# Tuning a nanobody against a DUF488 protein

The target was a DUF488 domain-containing protein from Nitrospirota, possibly a single domain of it.

Target sequence: MRLITRSFDNIPPEDQGYTVYAISTTKPQRYRDVTILWLFVPTYDAQIEYNKTKDSNKLNERMITILKHRASAIEDWVKSNSNAKICLVCWENLASCHRKLVADAIREAGEKAGVSVIVDIG

Its site combined loops, including Thr25 to Gln29, Arg32, Ile36 to Leu39 and Thr43, with helical residues such as Tyr44, Asp45, Gln47, Ile48 and Arg70. The binder was a 123-residue nanobody.

Starting sequence: QVQLVESGGGLVQAGGSLRLSCAASGRTFSESAMAWFRQAPGKEREFVAAVYPERFTDYADSVKGRFTISRDNAKNTVFLQMNSLKPEDTAVYYCAALVLVDTGDYYVLKEYWGQGTQVTVSS

Co-folded model of the target and the binder:
Amino acid sequence: MRLITRSFDNIPPEDQGYTVYAISTTKPQRYRDVTILWLFVPTYDAQIEYNKTKDSNKLNERMITILKHRASAIEDWVKSNSNAKICLVCWENLASCHRKLVADAIREAGEKAGVSVIVDIG
Amino acid sequence: QVQLVESGGGLVQAGGSLRLSCAASGRTFSESAMAWFRQAPGKEREFVAAVYPERFTDYADSVKGRFTISRDNAKNTVFLQMNSLKPEDTAVYYCAALVLVDTGDYYVLKEYWGQGTQVTVSS
């Protein structure tokens, strides 16, 4: 598996063969066709808490717990995408660097599943 | 706009089973994340289970192995099968949806909630 993370401004060209998913709860209008990969989106209540407090440390703490609860599903997803090139996108300026947490969860799932995961966090 | 209607709540003895249903109307159900939350008296609303368009599921630790969430996209319905019920499962259970909506400049996930259904587990 080849995994990259990018902002919406840095999505790789289509001919590089990446399947692109959004992992944020919002996306620009121009990217209406980019699929949200819910496996890596914060839960509803975590997002509401962040919108009220703007506390990125609390959102990251919630996201760590969320990814732990999803560990089995992440492992299954990694097995199903073992030969894929995946680009995960969110906002460049998100206070919560949750794409780093997601990349770490995917790498850990790859180790447990015996899947090689090459990661480039952008 | 999305409307959610729960049903299937009631009184059940400890160790018993109950199946909740949530009928969704409005926008495309198959592209929405669906969830169950619950709220016991004097407590904050807590997450119970979720099912996503990719069909993976999430469970709170307190219900894992006892509760099963499922969805029927043809009927726009989400279910919660609750087995091995305990008195601490007593709560109002809410169906929830996260729906992608167009705000003009952005697509955002908007929340929709049902009115809730009471589940009471007697000892």

Numbering runs sequentially along each chain, without an antibody scheme. Every structure and binding effect described here came from computation, not experiment. Each design was built on, and compared with, the best so far, called the incumbent.

## 1. Leu109Gln

Leu109Gln, in CDR3, was predicted to be advantageous and gave a new incumbent. Leucine had packed against target Thr25 and Trp38, with a main-chain hydrogen bond to Thr25. Glutamine kept the packing and bonded to the Thr25 backbone. Elsewhere, binder Tyr52 gained a bond to the target Tyr44 backbone, so the benefit may have been partly indirect.

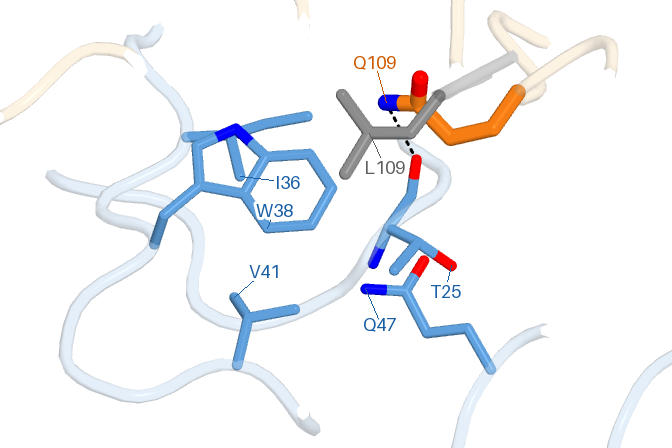
Leu109Gln near target Thr25 and Trp38, with the old side chain gray, the new one orange and target residues blue. Throughout, dashed lines are the polar contacts of just the one model drawn; the text follows the consensus of the predictions, so the two can differ.

## 2. Asp58Asn

With Asp58Asn in CDR2, the modelled interaction got stronger, and the mutation was kept. Aspartate had formed a salt bridge with target Arg70. Asparagine instead hydrogen-bonded to target Asp45, still resting against Thr43. A neutral amide can donate a bond to a carboxylate, which probably suited this acidic neighbor better.

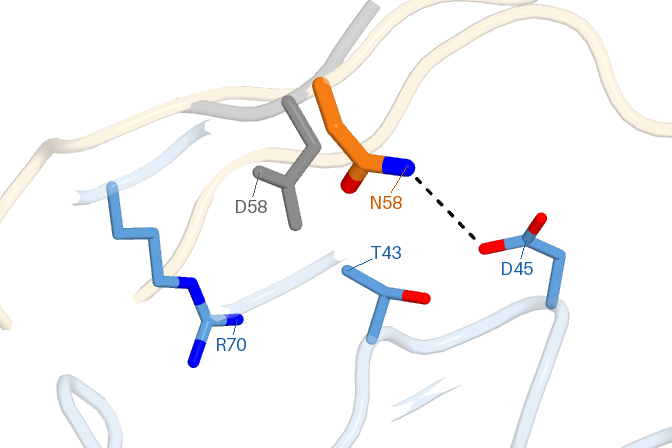
Asp58Asn with target Thr43, Asp45 and Arg70.

## 3. Glu54Gln, Gly104Tyr and Tyr107Phe

Together, Glu54Gln (CDR2), Gly104Tyr and Tyr107Phe (both CDR3) were predicted to be tolerated, with no real gain, so the incumbent stayed. Gln54 kept the bond to the target Trp38 backbone but lost packing on Leu37 and Trp38. Tyr104, like glycine, only grazed target Gln29. Phe107 reproduced tyrosine's contacts with target Lys27, Gln29 and Arg32, suggesting that the hydroxyl was dispensable.

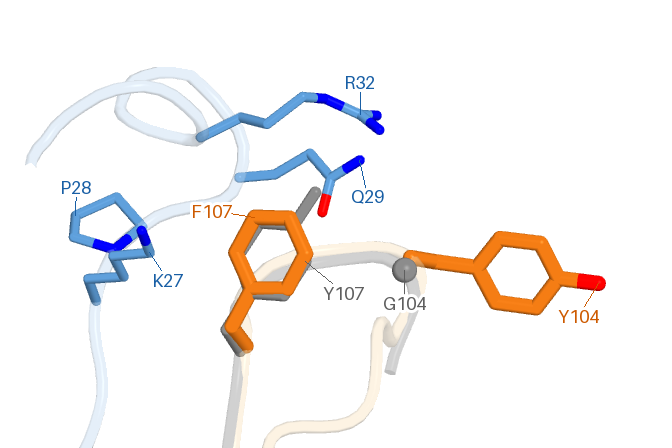
Tyr107Phe and Gly104Tyr beside target Lys27, Gln29 and Arg32.

## 4. Ala50Phe and Tyr107Gln

Ala50Phe (CDR2) with Tyr107Gln was computed to be highly unfavorable, and no reliable complex emerged. Ala50 had sat against target Tyr44, where a ring may not fit, while glutamine removed the aromatic surface covering target Lys27, Gln29 and Arg32. Either could have been responsible.

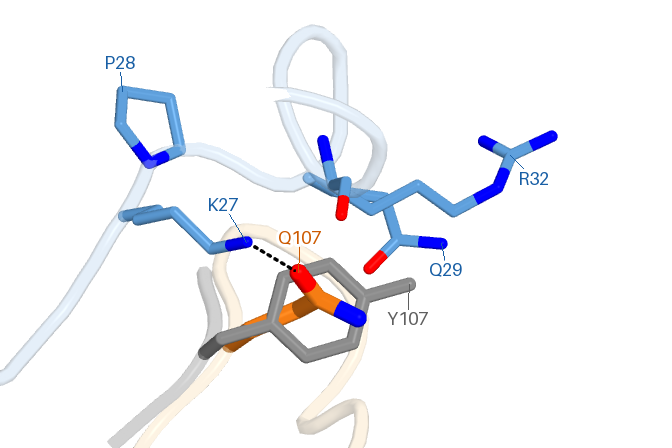
Tyr107Gln with target Lys27, Pro28, Gln29 and Arg32.

## 5. Asn58Glu

The predicted effect of Asn58Glu was negative. Glutamate restored the salt bridge to target Arg70 but gave up the hydrogen bond to Asp45. As with the original aspartate, the ion pair seemed worth less than the amide's bond.

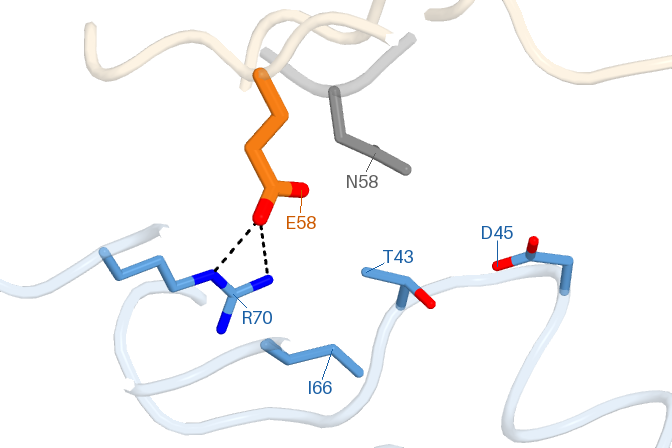
Asn58Glu among target Thr43, Asp45 and Arg70.

## 6. Asn58Ile

Asn58Ile was predicted to be severely damaging, leaving the binder's placement uncertain. Isoleucine's side chain cannot bond to target Asp45, and its branched hydrocarbon was probably a poor match for these polar surroundings.

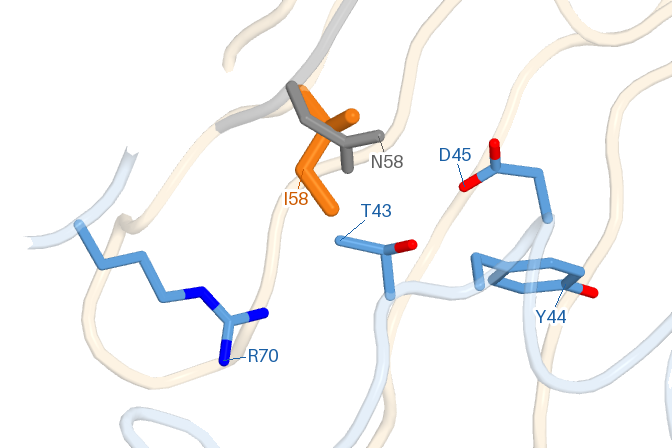
Asn58Ile, laid onto the earlier design's pose, near target Thr43, Asp45 and Arg70.

## 7. Tyr52Asn, Gln109Leu and Glu111Leu

The modelled interaction got much weaker with Tyr52Asn (CDR2), Gln109Leu and Glu111Leu (both CDR3), and no dependable pose was found. In the incumbent, Tyr52 had touched target Trp38, Thr43 and Tyr44, Gln109 had bonded to the Thr25 backbone, and Glu111 had just brushed Ile48. This design alone could not assign the blame.

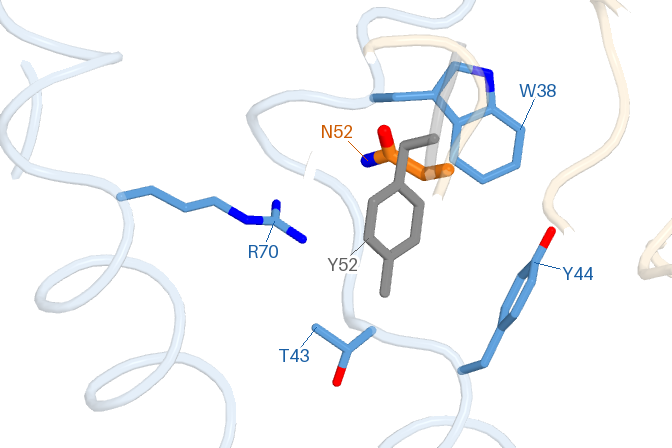
Tyr52Asn with target Trp38, Thr43, Tyr44 and Arg70.

## 8. Leu98Thr, Asp102Arg and Gly104Lys

The CDR3 mutations Leu98Thr, Asp102Arg and Gly104Lys were computed to be strongly unfavorable, without a trustworthy binding mode. Leu98 had packed on target Tyr44, Asp102 had bonded to Gln29, and Gly104 had lain at the edge of Gln29. Lost hydrophobic bulk, or added positive charge near target Lys27 and Arg32, might explain the result.

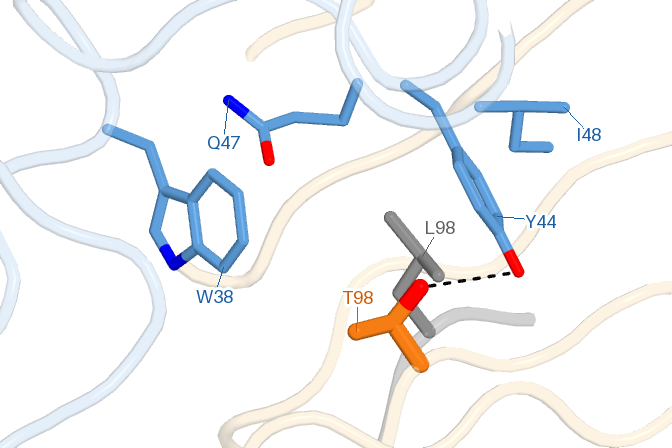
Leu98Thr near target Trp38, Tyr44, Gln47 and Ile48.

## 9. Tyr52His and Tyr107Trp

Tyr52His plus Tyr107Trp had a large negative predicted effect. His52 kept target Trp38 but exchanged Thr43 and Tyr44 for Val41 and a bond to the Pro42 backbone. Trp107 retained tyrosine's contacts and added a hydrogen bond to target Gln29. Packing elsewhere was both gained and lost, and the contacts did not account for so large a drop.

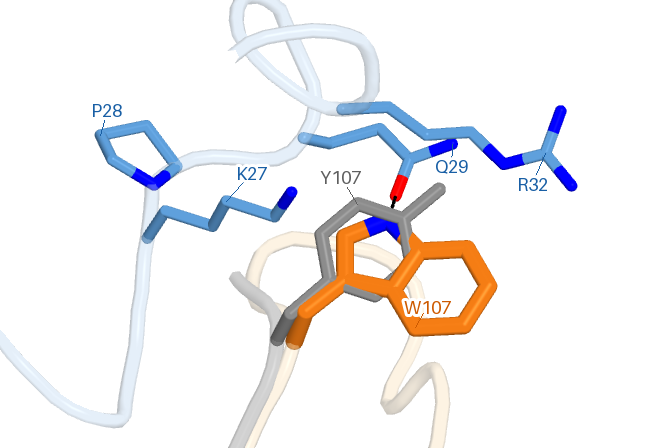
Tyr107Trp beside target Lys27, Gln29 and Arg32.

## 10. Ala33Leu

Ala33Leu, in CDR1, was predicted to be neutral and was not adopted. Both side chains packed on target Trp38 and Tyr44. There was apparently room for more bulk, but leucine reached no new partner.

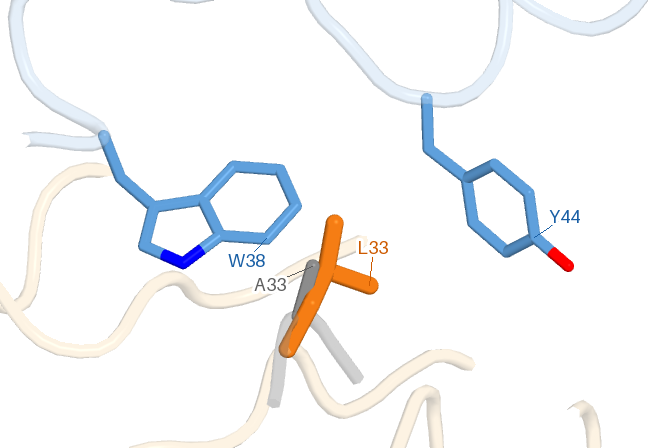
Ala33Leu with target Trp38 and Tyr44.

## 11. Phe56Lys and Tyr107Lys

Combining Phe56Lys (CDR2) and Tyr107Lys was predicted to be very damaging, and the complex could not be modelled with confidence. Phe56 had rested on target Trp38, Leu39 and Arg70, and Tyr107 on Lys27, Gln29 and Arg32. Each mutation replaced a ring with a positive charge beside basic residues, plausibly costing packing and adding repulsion.

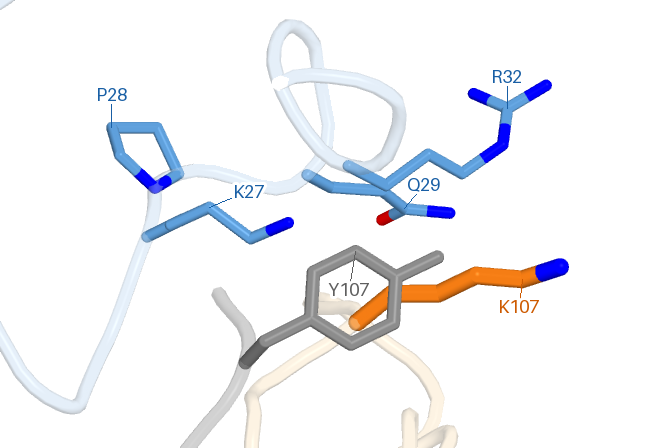
Tyr107Lys near target Lys27, Gln29 and Arg32.

## 12. Tyr52Asn and Tyr107Phe

Tyr52Asn with Tyr107Phe was computed to be favorable, and this design became the incumbent. Asn52 left target Thr43 and Tyr44 but still packed on Trp38 and now bonded to its backbone. Phe107 kept tyrosine's contacts, while binder Phe56 and Leu98 reached target Ala73 and Ile48, respectively. Neither mutation was tested alone, but Asn52 was evidently not disruptive in every context, despite design 7.

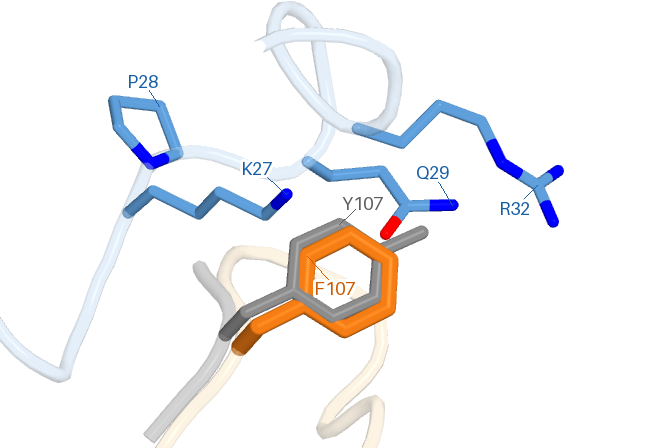
Tyr107Phe with target Lys27, Pro28, Gln29 and Arg32.

## 13. Asn58Glu

On the new incumbent, Asn58Glu made the modelled interaction weaker. Glutamate bonded to target Thr43 and the Asp45 backbone and formed a salt bridge with Arg62, but its charge lay close to that of Asp45. Binder Asn52 also lost its bond to target Trp38. These costs probably outweighed the new bonds.

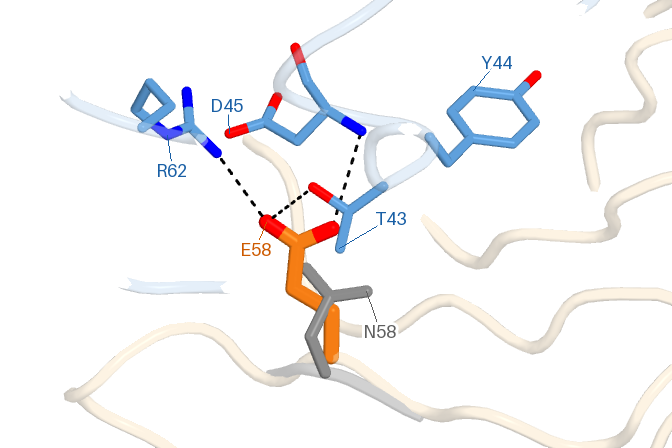
Asn58Glu among target Thr43, Asp45 and Arg62.

## 14. Glu54Asp

Glu54Asp was computed to be unfavorable. The shorter side chain still packed on target Trp38, but its hydrogen bond moved from that residue's backbone to Leu39's. Binder Asn52 lost its bond to Trp38 and Phe56 its packing there, suggesting that side-chain length helped position CDR2.

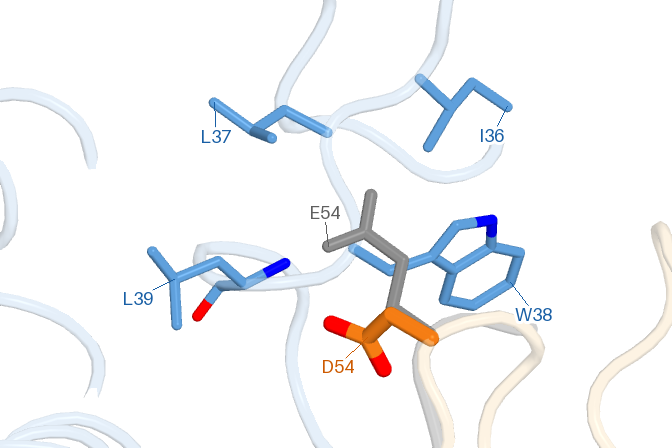
Glu54Asp beside target Leu37, Trp38 and Leu39.

## 15. Glu54Gln and Asn58Glu

For Glu54Gln with Asn58Glu, the predicted effect was negative. Gln54 preserved glutamate's contacts with target Trp38, whereas Glu58 kept only the packing on Thr43 and lost the bond to Asp45. Glu58 was the likelier cause, having twice fared worse on its own.

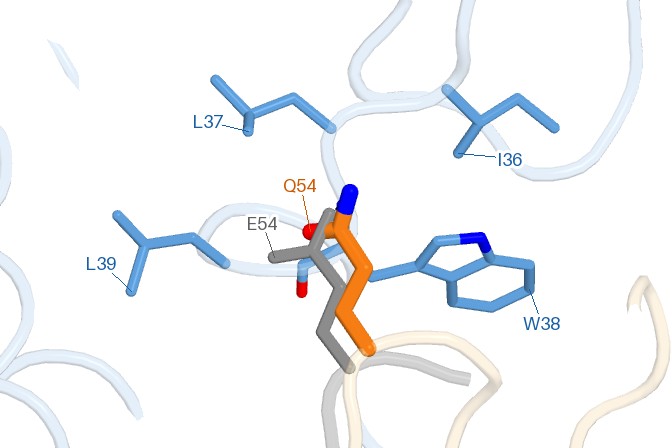
Glu54Gln with target Leu37, Trp38 and Leu39.

## 16. Ala33Met, Leu100Gln and Gln109Leu

Ala33Met, Leu100Gln (CDR3) and Gln109Leu were jointly predicted to be advantageous, and all were carried forward. Where alanine had touched only target Trp38, methionine also reached Thr43 and Tyr44. Leu100 had made little contact, but Gln100 bonded to the target Thr25 backbone, as Gln109 had done. The restored Leu109 packed on target Thr25, Thr26 and Gln47. The two CDR3 positions seemed to trade roles, although no mutation could be credited separately.

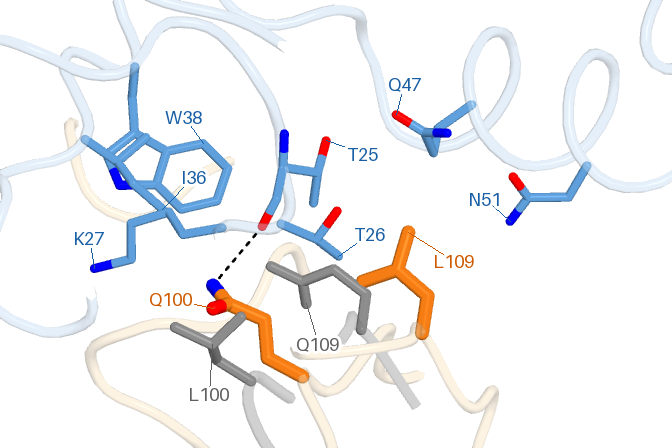
Gln109Leu and Leu100Gln near target Thr25, Thr26 and Gln47.

## 17. Ala96Phe

With Ala96Phe in CDR3, the modelled interaction got far weaker. Alanine had scarcely reached target Tyr44, and phenylalanine packed against it. However, binder Ala35 lost contact with target Tyr44, Leu98 with Gln47, and Phe107 with Thr26. The ring may have crowded an already fitted space.

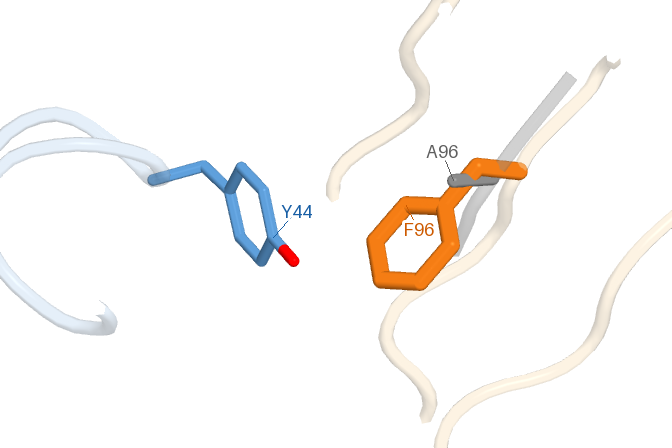
Ala96Phe with target Tyr44.

## 18. Glu31Tyr

Glu31Tyr, in CDR1, was predicted to be tolerated but brought no gain, so the incumbent remained. Both residues only skimmed target Trp38, as expected for a peripheral position.

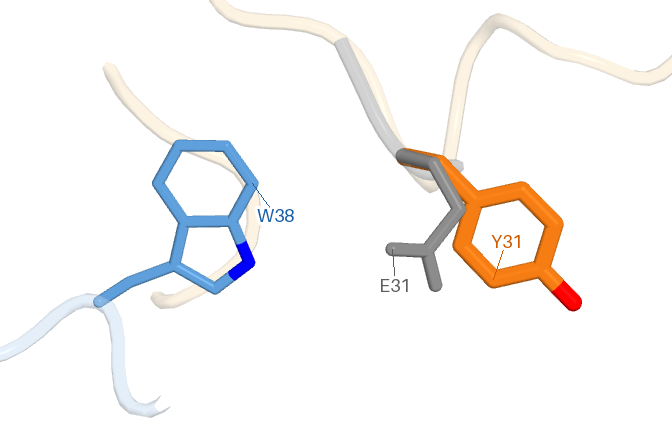
Glu31Tyr beside target Trp38.

## What this target wants

Design 16 was the best overall, with a confidently modelled interface and predicted binding far better than the start. It carried Ala33Met, Tyr52Asn, Asp58Asn, Leu100Gln and Tyr107Phe.

Final sequence: QVQLVESGGGLVQAGGSLRLSCAASGRTFSESMMAWFRQAPGKEREFVAAVNPERFTNYADSVKGRFTISRDNAKNTVFLQMNSLKPEDTAVYYCAALVQVDTGDYFVLKEYWGQGTQVTVSS

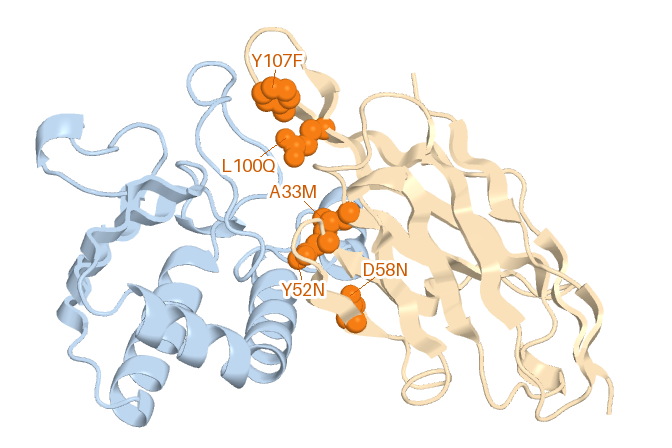
The final complex, with the target pale blue, the binder pale orange and side chains that differ from the start as orange spheres.

The predictions favored close packing around target Trp38 and Tyr44. Binder Met33 spanned both. Asn52, Pro53, Glu54 and Phe56 surrounded Trp38, with asparagine bonding to its backbone and glutamate preferred over the shorter aspartate. Ala35, Phe37, Ala50, Leu98 and Glu111 enclosed Tyr44, with Glu111 supplying a hydrogen bond.

Near target Asp45, the predictions favored a neutral hydrogen-bond donor at binder position 58. Along the target loop from Thr25 to Arg32, they favored a glutamine bonded to the Thr25 backbone, main-chain bonds from binder residues 105 and 107, and a phenylalanine or tyrosine ring at 107.

They disfavored acidic or branched hydrophobic residues at binder position 58 and a bulky ring at 96. On weaker evidence from combined mutations, they also argued against a ring at 50, loss of the rings at 56 and 107, and positive charge facing the target's lysine and arginines.